# Editing a minibinder against an actinomycete glyoxalase

The target is a glyoxalase from Actinomycetes, possibly one domain of a larger protein. Its site is a surface of β-strands bordered by loops, with hydrophobic, polar and charged side chains. The binder is a helical miniprotein of 91 residues.

Target sequence: MSDGITMLFVETHNWGKTAKFLQRVGFSLDFETDHNSGQLSNGDGAPVFVAEVPESQEPRMGVVVAVPDESVDAELDVVTPFEDTHYGTREMTVRDPDGRTWILRAPK

Starting binder: SRAAIRRFAEEIARRVLAVAEEDTAERSSKAVEAFMDALDETGDFEGLRDRVLSRLSGEPEAEELIAIFERLLEWFQNAYFWYDRTYLKGR

A model of the two together, with the target as the first chain:
């Protein structure tokens, strides 16, 4: 059971260009941080958090899925079980059949 | 660390205040103050949300104050999710 995608995260080698790209597509900037990163949204869907990573790192995209509690299917392929985060959530990392990782976020 | 969390929370708080419209500026300041005071009192996020919600529920305009707080918390958690995975834990 899930409450849907609560955030997409997008890594990039160029924060400014990627943020501008998303604005051209129809997103608005919610906020920008002091770390070449920021959040964009279009009001209806999950927000997109965009962050710059070093040139040596392949930029990835992923999703954070909101779940109402930690009672998840035992057959999930768990990379990291639910643990406390420093920012007030409980998060679990699971792997899909193609090897991609997904973050499940529960209320703390 | 505690200091890093506090600085990042201040940054997000500034952004919430910066986008506040004139007619909601005072309520935004109250919600931000409640969040920052609670963070300073607890030093972490253990029970922080419930503490702030309890505090704001007794205020005039509680519904709006709570909505502003929940946006602040959401923005902080989304930004810190990436920062934590890249710069604090990351690997």
């Amino acid at each position: 059971m899930s409450d849907g995608i609560t955030m997409l995260f997008v890594e990039t080698h160029n924060w400014g260009k990627t943020a501008k790209f998303l604005q051209r597509v129809g997103f608005s900037l919610d906020f920008e941080t002091d770390h070449n990163s920021g959040q964009l949204s279009n009001g209806d869907g999950a927000p997109v958090f965009v962050a710059e990573v070093p040139e040596s790192q392949e930029p990835r995209m992923g999703v954070v899925v909101a779940v109402p509690d930690e009672s998840v299917d035992a057959e999930l392929d768990v990379v990291t079980p639910f643990e406390d985060t420093h920012y007030g959530t409980r998060e679990m990392t699971v792997r899909d059949p193609d090897g991609r990782t997904w973050i499940l976020r529960a209320p703390k | 660390s505690r200091a890093a969390i506090r600085r990042f929370a201040e940054e997000i708080a500034r952004r919430v205040l910066a986008v506040a419209e004139e007619d909601t500026a005072e309520r935004s300041s109250k919600a931000v103050e409640a969040f920052m005071d609670a963070l300073d009192e607890t030093g972490d996020f253990e029970g922080l949300r419930d503490r702030v919600l309890s505090r704001l529920s007794g205020e005039p305009e509680a519904e709006e104050l709570i909505a502003i707080f929940e946006r602040l918390l959401e923005w902080f958690q989304n930004a810190y999710f990436w920062y934590d995975r890249t710069y604090l834990k990351g690997r």

All structures are computed, and each effect reported is a model's estimate of the interface, not a measurement. Every variant is made from, and compared with, the best design so far, called the incumbent.

## 1. E11P and F45G

Together, E11P and F45G are predicted to be neutral. Binder E11 packs against target T33 and D34 and hydrogen-bonds to the D34 backbone, but also brings two negative charges close. Proline only grazes target E32. Glycine at 45 gives up most of phenylalanine's packing on the target's H86–G88 loop. Relief of repulsion may offset the lost contacts. The starting design remains the incumbent.

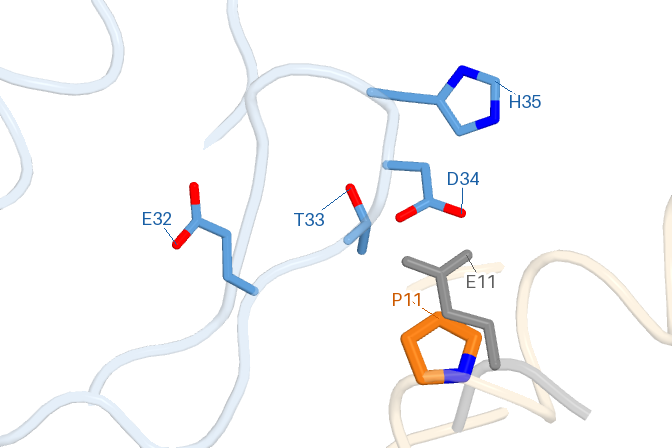
E11P beside target E32, T33, D34 and H35, with the old side chain gray, the new one orange and target residues blue. In every panel, a dashed line is a polar contact in that particular model; only those that persist from model to model count as bonds in the text.

## 2. F45T and R85F

Predicted binding is about the same with F45T and R85F. Threonine still packs on target H86 and Y87 and adds hydrogen bonds to the loop's backbone. Position 85 trades a salt bridge with target E91 for packing on target F9, R60 and I103. The new contacts plausibly compensate for the old, and neither edit is kept.

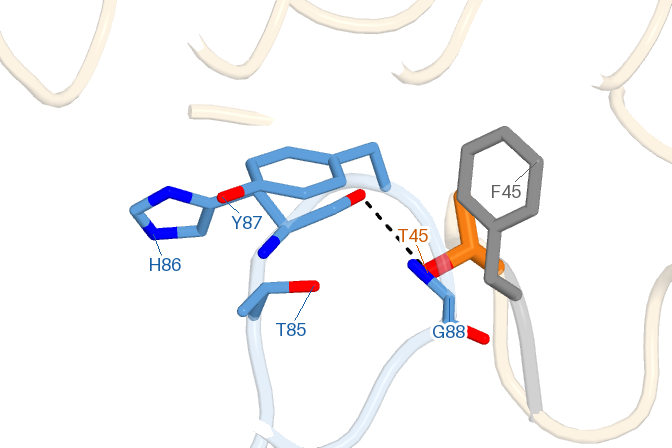
F45T with target T85, H86, Y87 and G88.

## 3. R85E

R85E is computed to be highly unfavorable and is dropped. The model cannot place this binder with confidence. Glutamate puts a negative charge where arginine pairs with target E91. Since variant 2 tolerates losing that salt bridge, repulsion is the likelier cause.

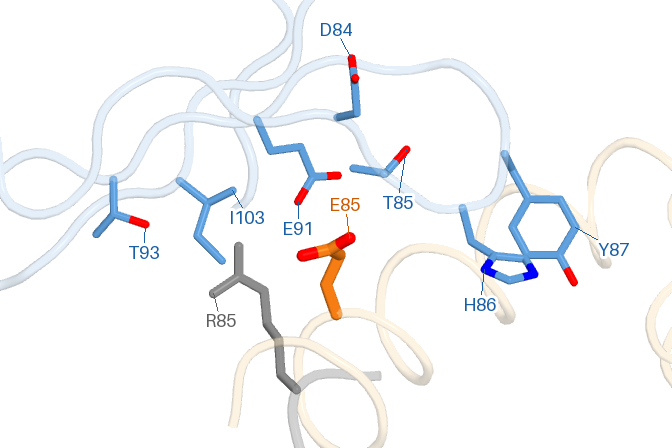
R85E amid target residues including H86, Y87, E91 and I103.

## 4. F8I and F45W

F8I with F45W gives a better predicted binder, which becomes the incumbent. Position 8 moves its packing from target H35 to T33. Tryptophan at 45 covers the same H86–G88 loop as phenylalanine, with a larger ring. Binder D84 gains a hydrogen bond to target H86, while binder E11 loses its contacts with target T33 and D34, including the like-charge approach. Either edit could account for the gain.

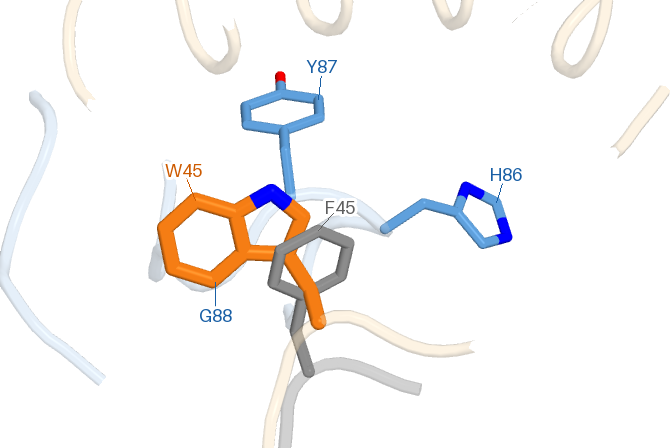
F45W with target H86, Y87 and G88.

## 5. G58R

G58R is predicted to be beneficial and joins the incumbent. Neither residue touches the target steadily, so the effect is probably indirect; arginine may steady helix 3, since it favors helices more than glycine does.

Elsewhere, helix 1 loses contacts through R7, I12 and R15, and helix 2 gains them. Binder A25 packs on target L29, S29 hydrogen-bonds to the target E32 backbone, and V32 packs on target F31.

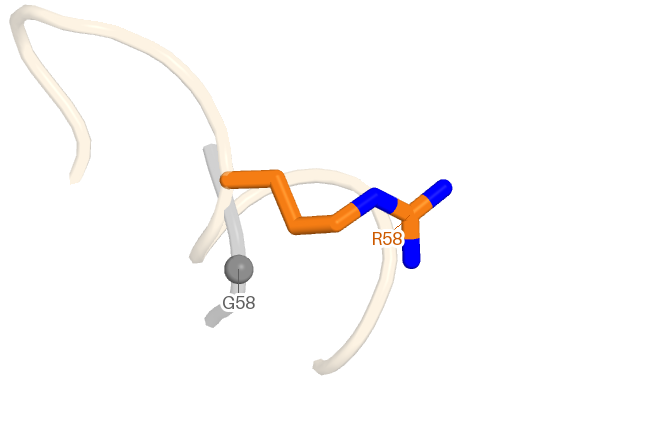
G58R, with the old binder laid onto the new pose and no target residue near enough to draw.

## 6. W75N and Y80V

Predicted binding is far weaker with W75N and Y80V, and both are discarded. In the incumbent, W75 lies against target D30, F31 and Q39, and Y80 against target Y87. The variant yields no reliable bound structure. Removing two large aromatic surfaces is a plausible cause, though their shares cannot be separated.

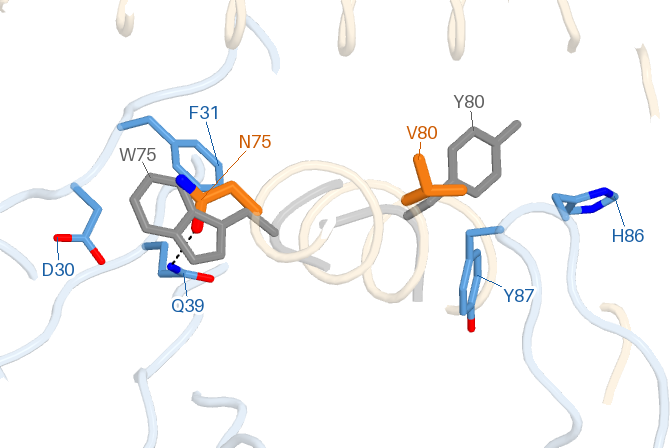
W75N and Y80V with target D30, F31, Q39, H86 and Y87.

## 7. F76K

F76K is predicted to be strongly deleterious, so phenylalanine stays. Its ring packs on target Y87, whereas lysine instead hydrogen-bonds to that residue's backbone. The polar contact appears to be a poor substitute for aromatic packing.

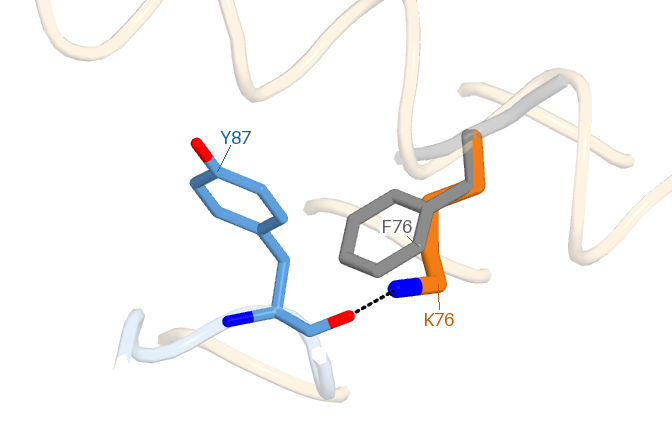
F76K beside target Y87.

## 8. A79L and R85Y

A79L with R85Y makes a much poorer predicted binder and is set aside. No dependable pose emerges. Binder A79 fits against target F31 and F49, where leucine may be too bulky. R85 only brushes target I103 in this incumbent, and variant 2 accepts an aromatic ring there. Suspicion therefore leans toward A79L, although neither edit is tested alone.

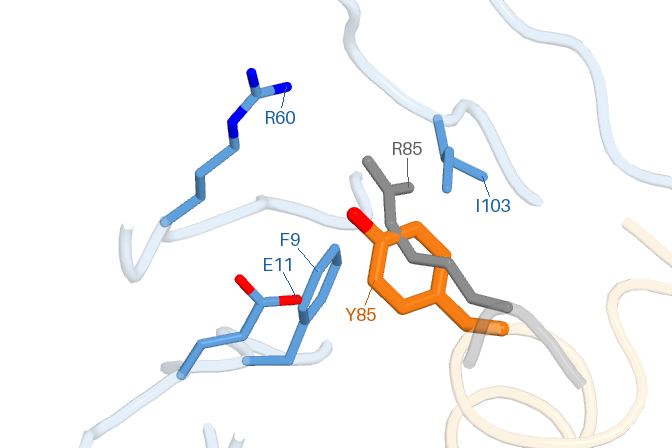
R85Y with target F9, E11, R60 and I103.

## 9. A25R and Y80V

A25R and Y80V are together predicted to be very harmful, and the incumbent stands. Arginine loses alanine's packing on target L29, the neighboring helix 2 contacts disappear, and helix 1 contacts return. A long, charged side chain may not suit this hydrophobic spot. Valine still touches target Y87, but it also appears in variant 6, and its β-branching could strain helix 4.

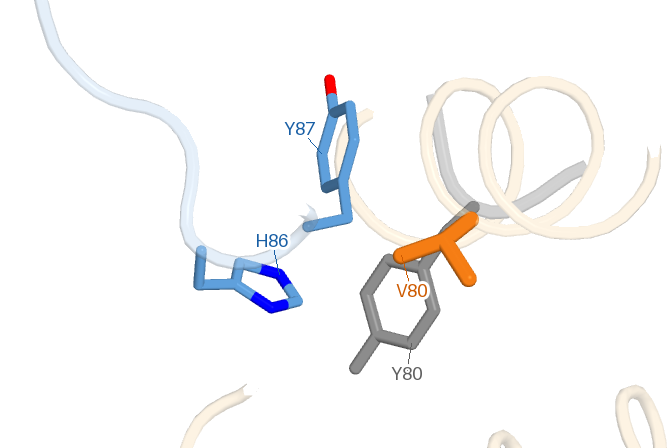
Y80V beside target H86 and Y87.

## 10. W75M and F81M

The pair W75M and F81M is computed to be very unfavorable and is not retained. The binder shifts on the target. Methionine at 75 keeps only target F31 of tryptophan's three partners. At 81, it keeps target M7, V64 and Y87 but loses F9 and I103. Hydrophobicity alone seems insufficient, and at least one position probably needs a broad, rigid ring.

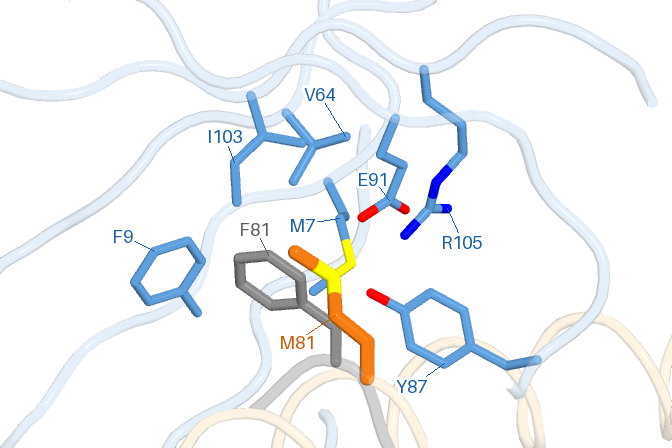
F81M among target residues including M7, F9, V64, Y87 and I103.

## 11. Y80R and L88G

With Y80R and L88G, predicted binding is stronger, and both pass into the incumbent. Like tyrosine, arginine packs on target Y87; its long chain and flat, charged tip suit an aromatic partner. Position 88, in the binder's terminal loop, has no steady contact before or after, though glycine may let that loop relax. Binder W82 gains a hydrogen bond to target E11, and D84 regains one to target H86. Neither edit can be credited alone.

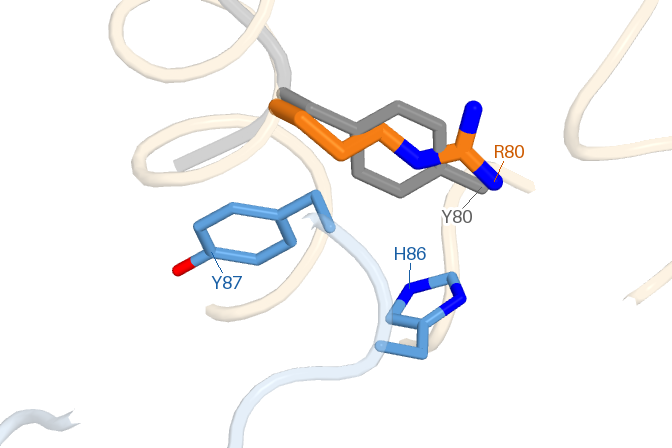
Y80R beside target H86 and Y87.

## 12. E46N

E46N weakens predicted binding and is rejected. Glutamate forms a salt bridge with target K108, which the shorter, uncharged asparagine hardly reaches. Contacts also pass from helix 2 back to helix 1, so the cost may extend beyond the lost charge pair.

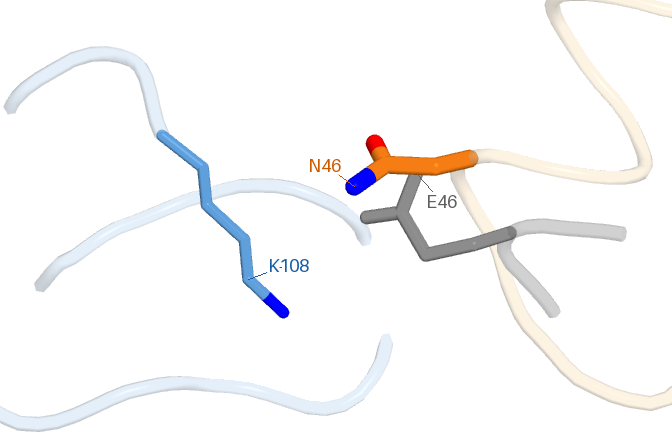
E46N beside target K108.

## 13. E21S and E46N

E21S with E46N is also a poorer predicted binder, leaving the incumbent in place. Position 21 has no steady target contact as either residue. The salt bridge to target K108 is again lost, with the same exchange of helices. E46N alone is enough to explain this, and serine offers no rescue.

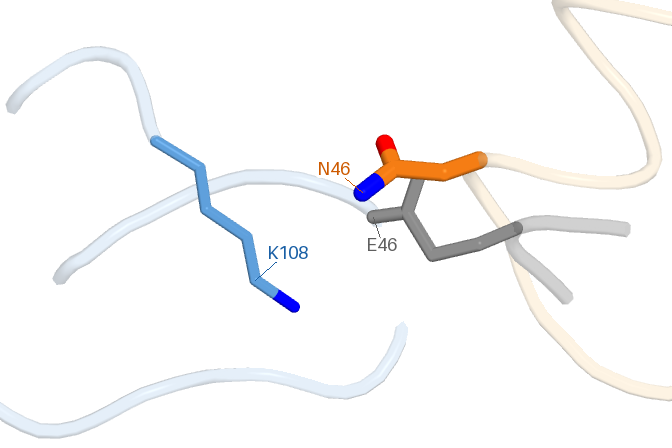
E46N, from the variant that also carries E21S, with target K108.

## 14. W75N and F81K

W75N and F81K are predicted to be severely deleterious as a pair, and neither is kept. Asparagine retains only the contact with target F31. Lysine makes no steady contact, abandoning the hydrophobic patch that F81 occupies, probably because burying a charge there is costly. The binder moves, and its W82 and D84 lose contacts too.

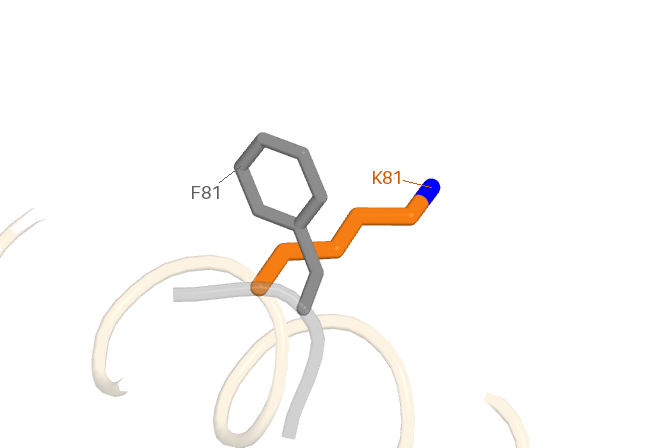
F81K, with the old binder laid onto the new pose and no target residue within drawing range.

## 15. L72F

Predicted binding is much weaker with L72F, so leucine remains. Neither side chain steadily touches the target, and direct contacts do not explain the loss. The larger ring may disturb the binder's own packing, which would fit another switch from helix 2 contacts to helix 1.

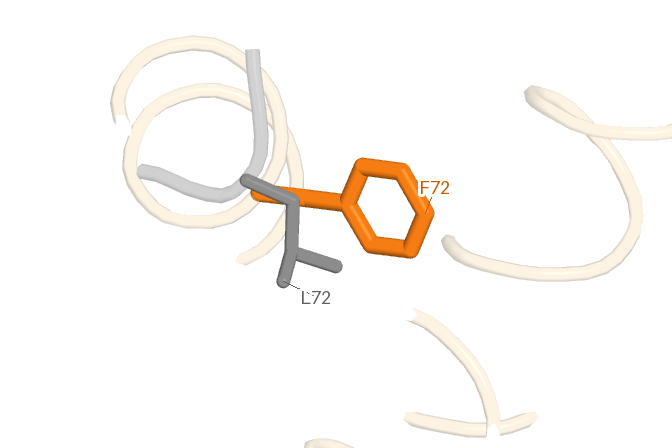
L72F, with no target residue close enough to show.

## 16. Y83W and R85A

Y83W and R85A together are computed to be strongly unfavorable and are discarded. Binder Y83 hydrogen-bonds to target T33 and S37, whereas tryptophan lacks the hydroxyl and merely skims target H86. In this incumbent, R85 hydrogen-bonds to target Y87 and pairs with target E91; alanine does neither. The pose shifts and binder W82 loses target E11. Both edits remove polar anchors, so either may be responsible.

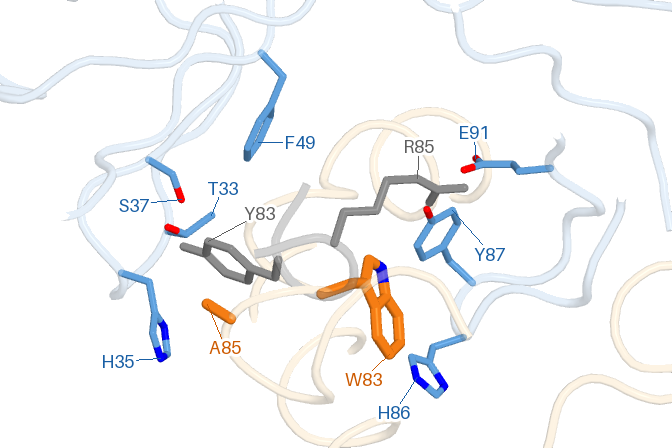
Y83W and R85A with target residues including T33, S37, H86, Y87 and E91.

## The resulting design

The best design is variant 11, carrying F8I, F45W, G58R, Y80R and L88G. Its interface is modelled with confidence, and its predicted binding is far stronger than that of the starting design.

Final binder: SRAAIRRIAEEIARRVLAVAEEDTAERSSKAVEAFMDALDETGDWEGLRDRVLSRLSREPEAEELIAIFERLLEWFQNARFWYDRTYGKGR

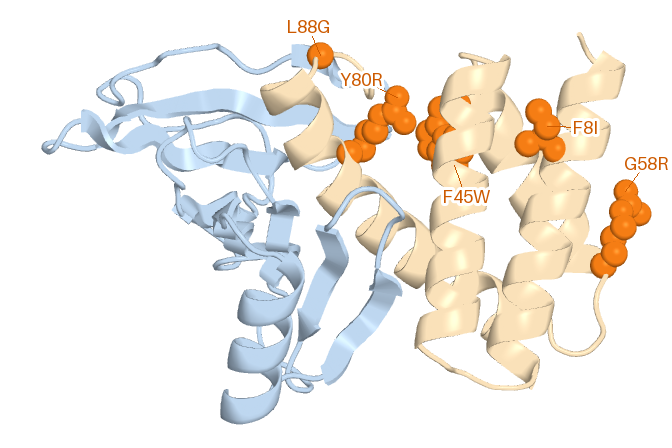
The final complex, with the target pale blue, the binder pale orange and side chains that differ from the start as orange spheres.

## What this target wants from a binder

The predictions favor an interface built on helix 4, with aromatic rings on the target's strands: W75 against F31, F81 against M7, F9, V64 and I103, and W82 against F9, F49, A51 and V53. Small binder A79 fits between them. Evidence for 75, 79 and 81 comes from paired edits, and W82 is never varied.

On the target's loop, Y87 is surrounded by binder W45, F76, Q77, R80, D84 and R85. The predictions favor a ring at 76 and a long side chain at 80, while 45 is more tolerant.

Favored polar contacts join binder E46 to target K108, N78 to target Q39 and R105, Y83 to target T33 and S37, and R85 to target E91. At the edge, the later incumbents rest helix 2 on target L29, F31 and E32.

The clearest edits to avoid are an acid at 85, lysine at 76, asparagine at 46 and phenylalanine at 72. Paired edits also caution against replacing the rings at 75 and 81, valine at 80, and added bulk at 25, 79 or 83. As positions 58 and 72 show, residues that make no steady target contact can still change predicted binding.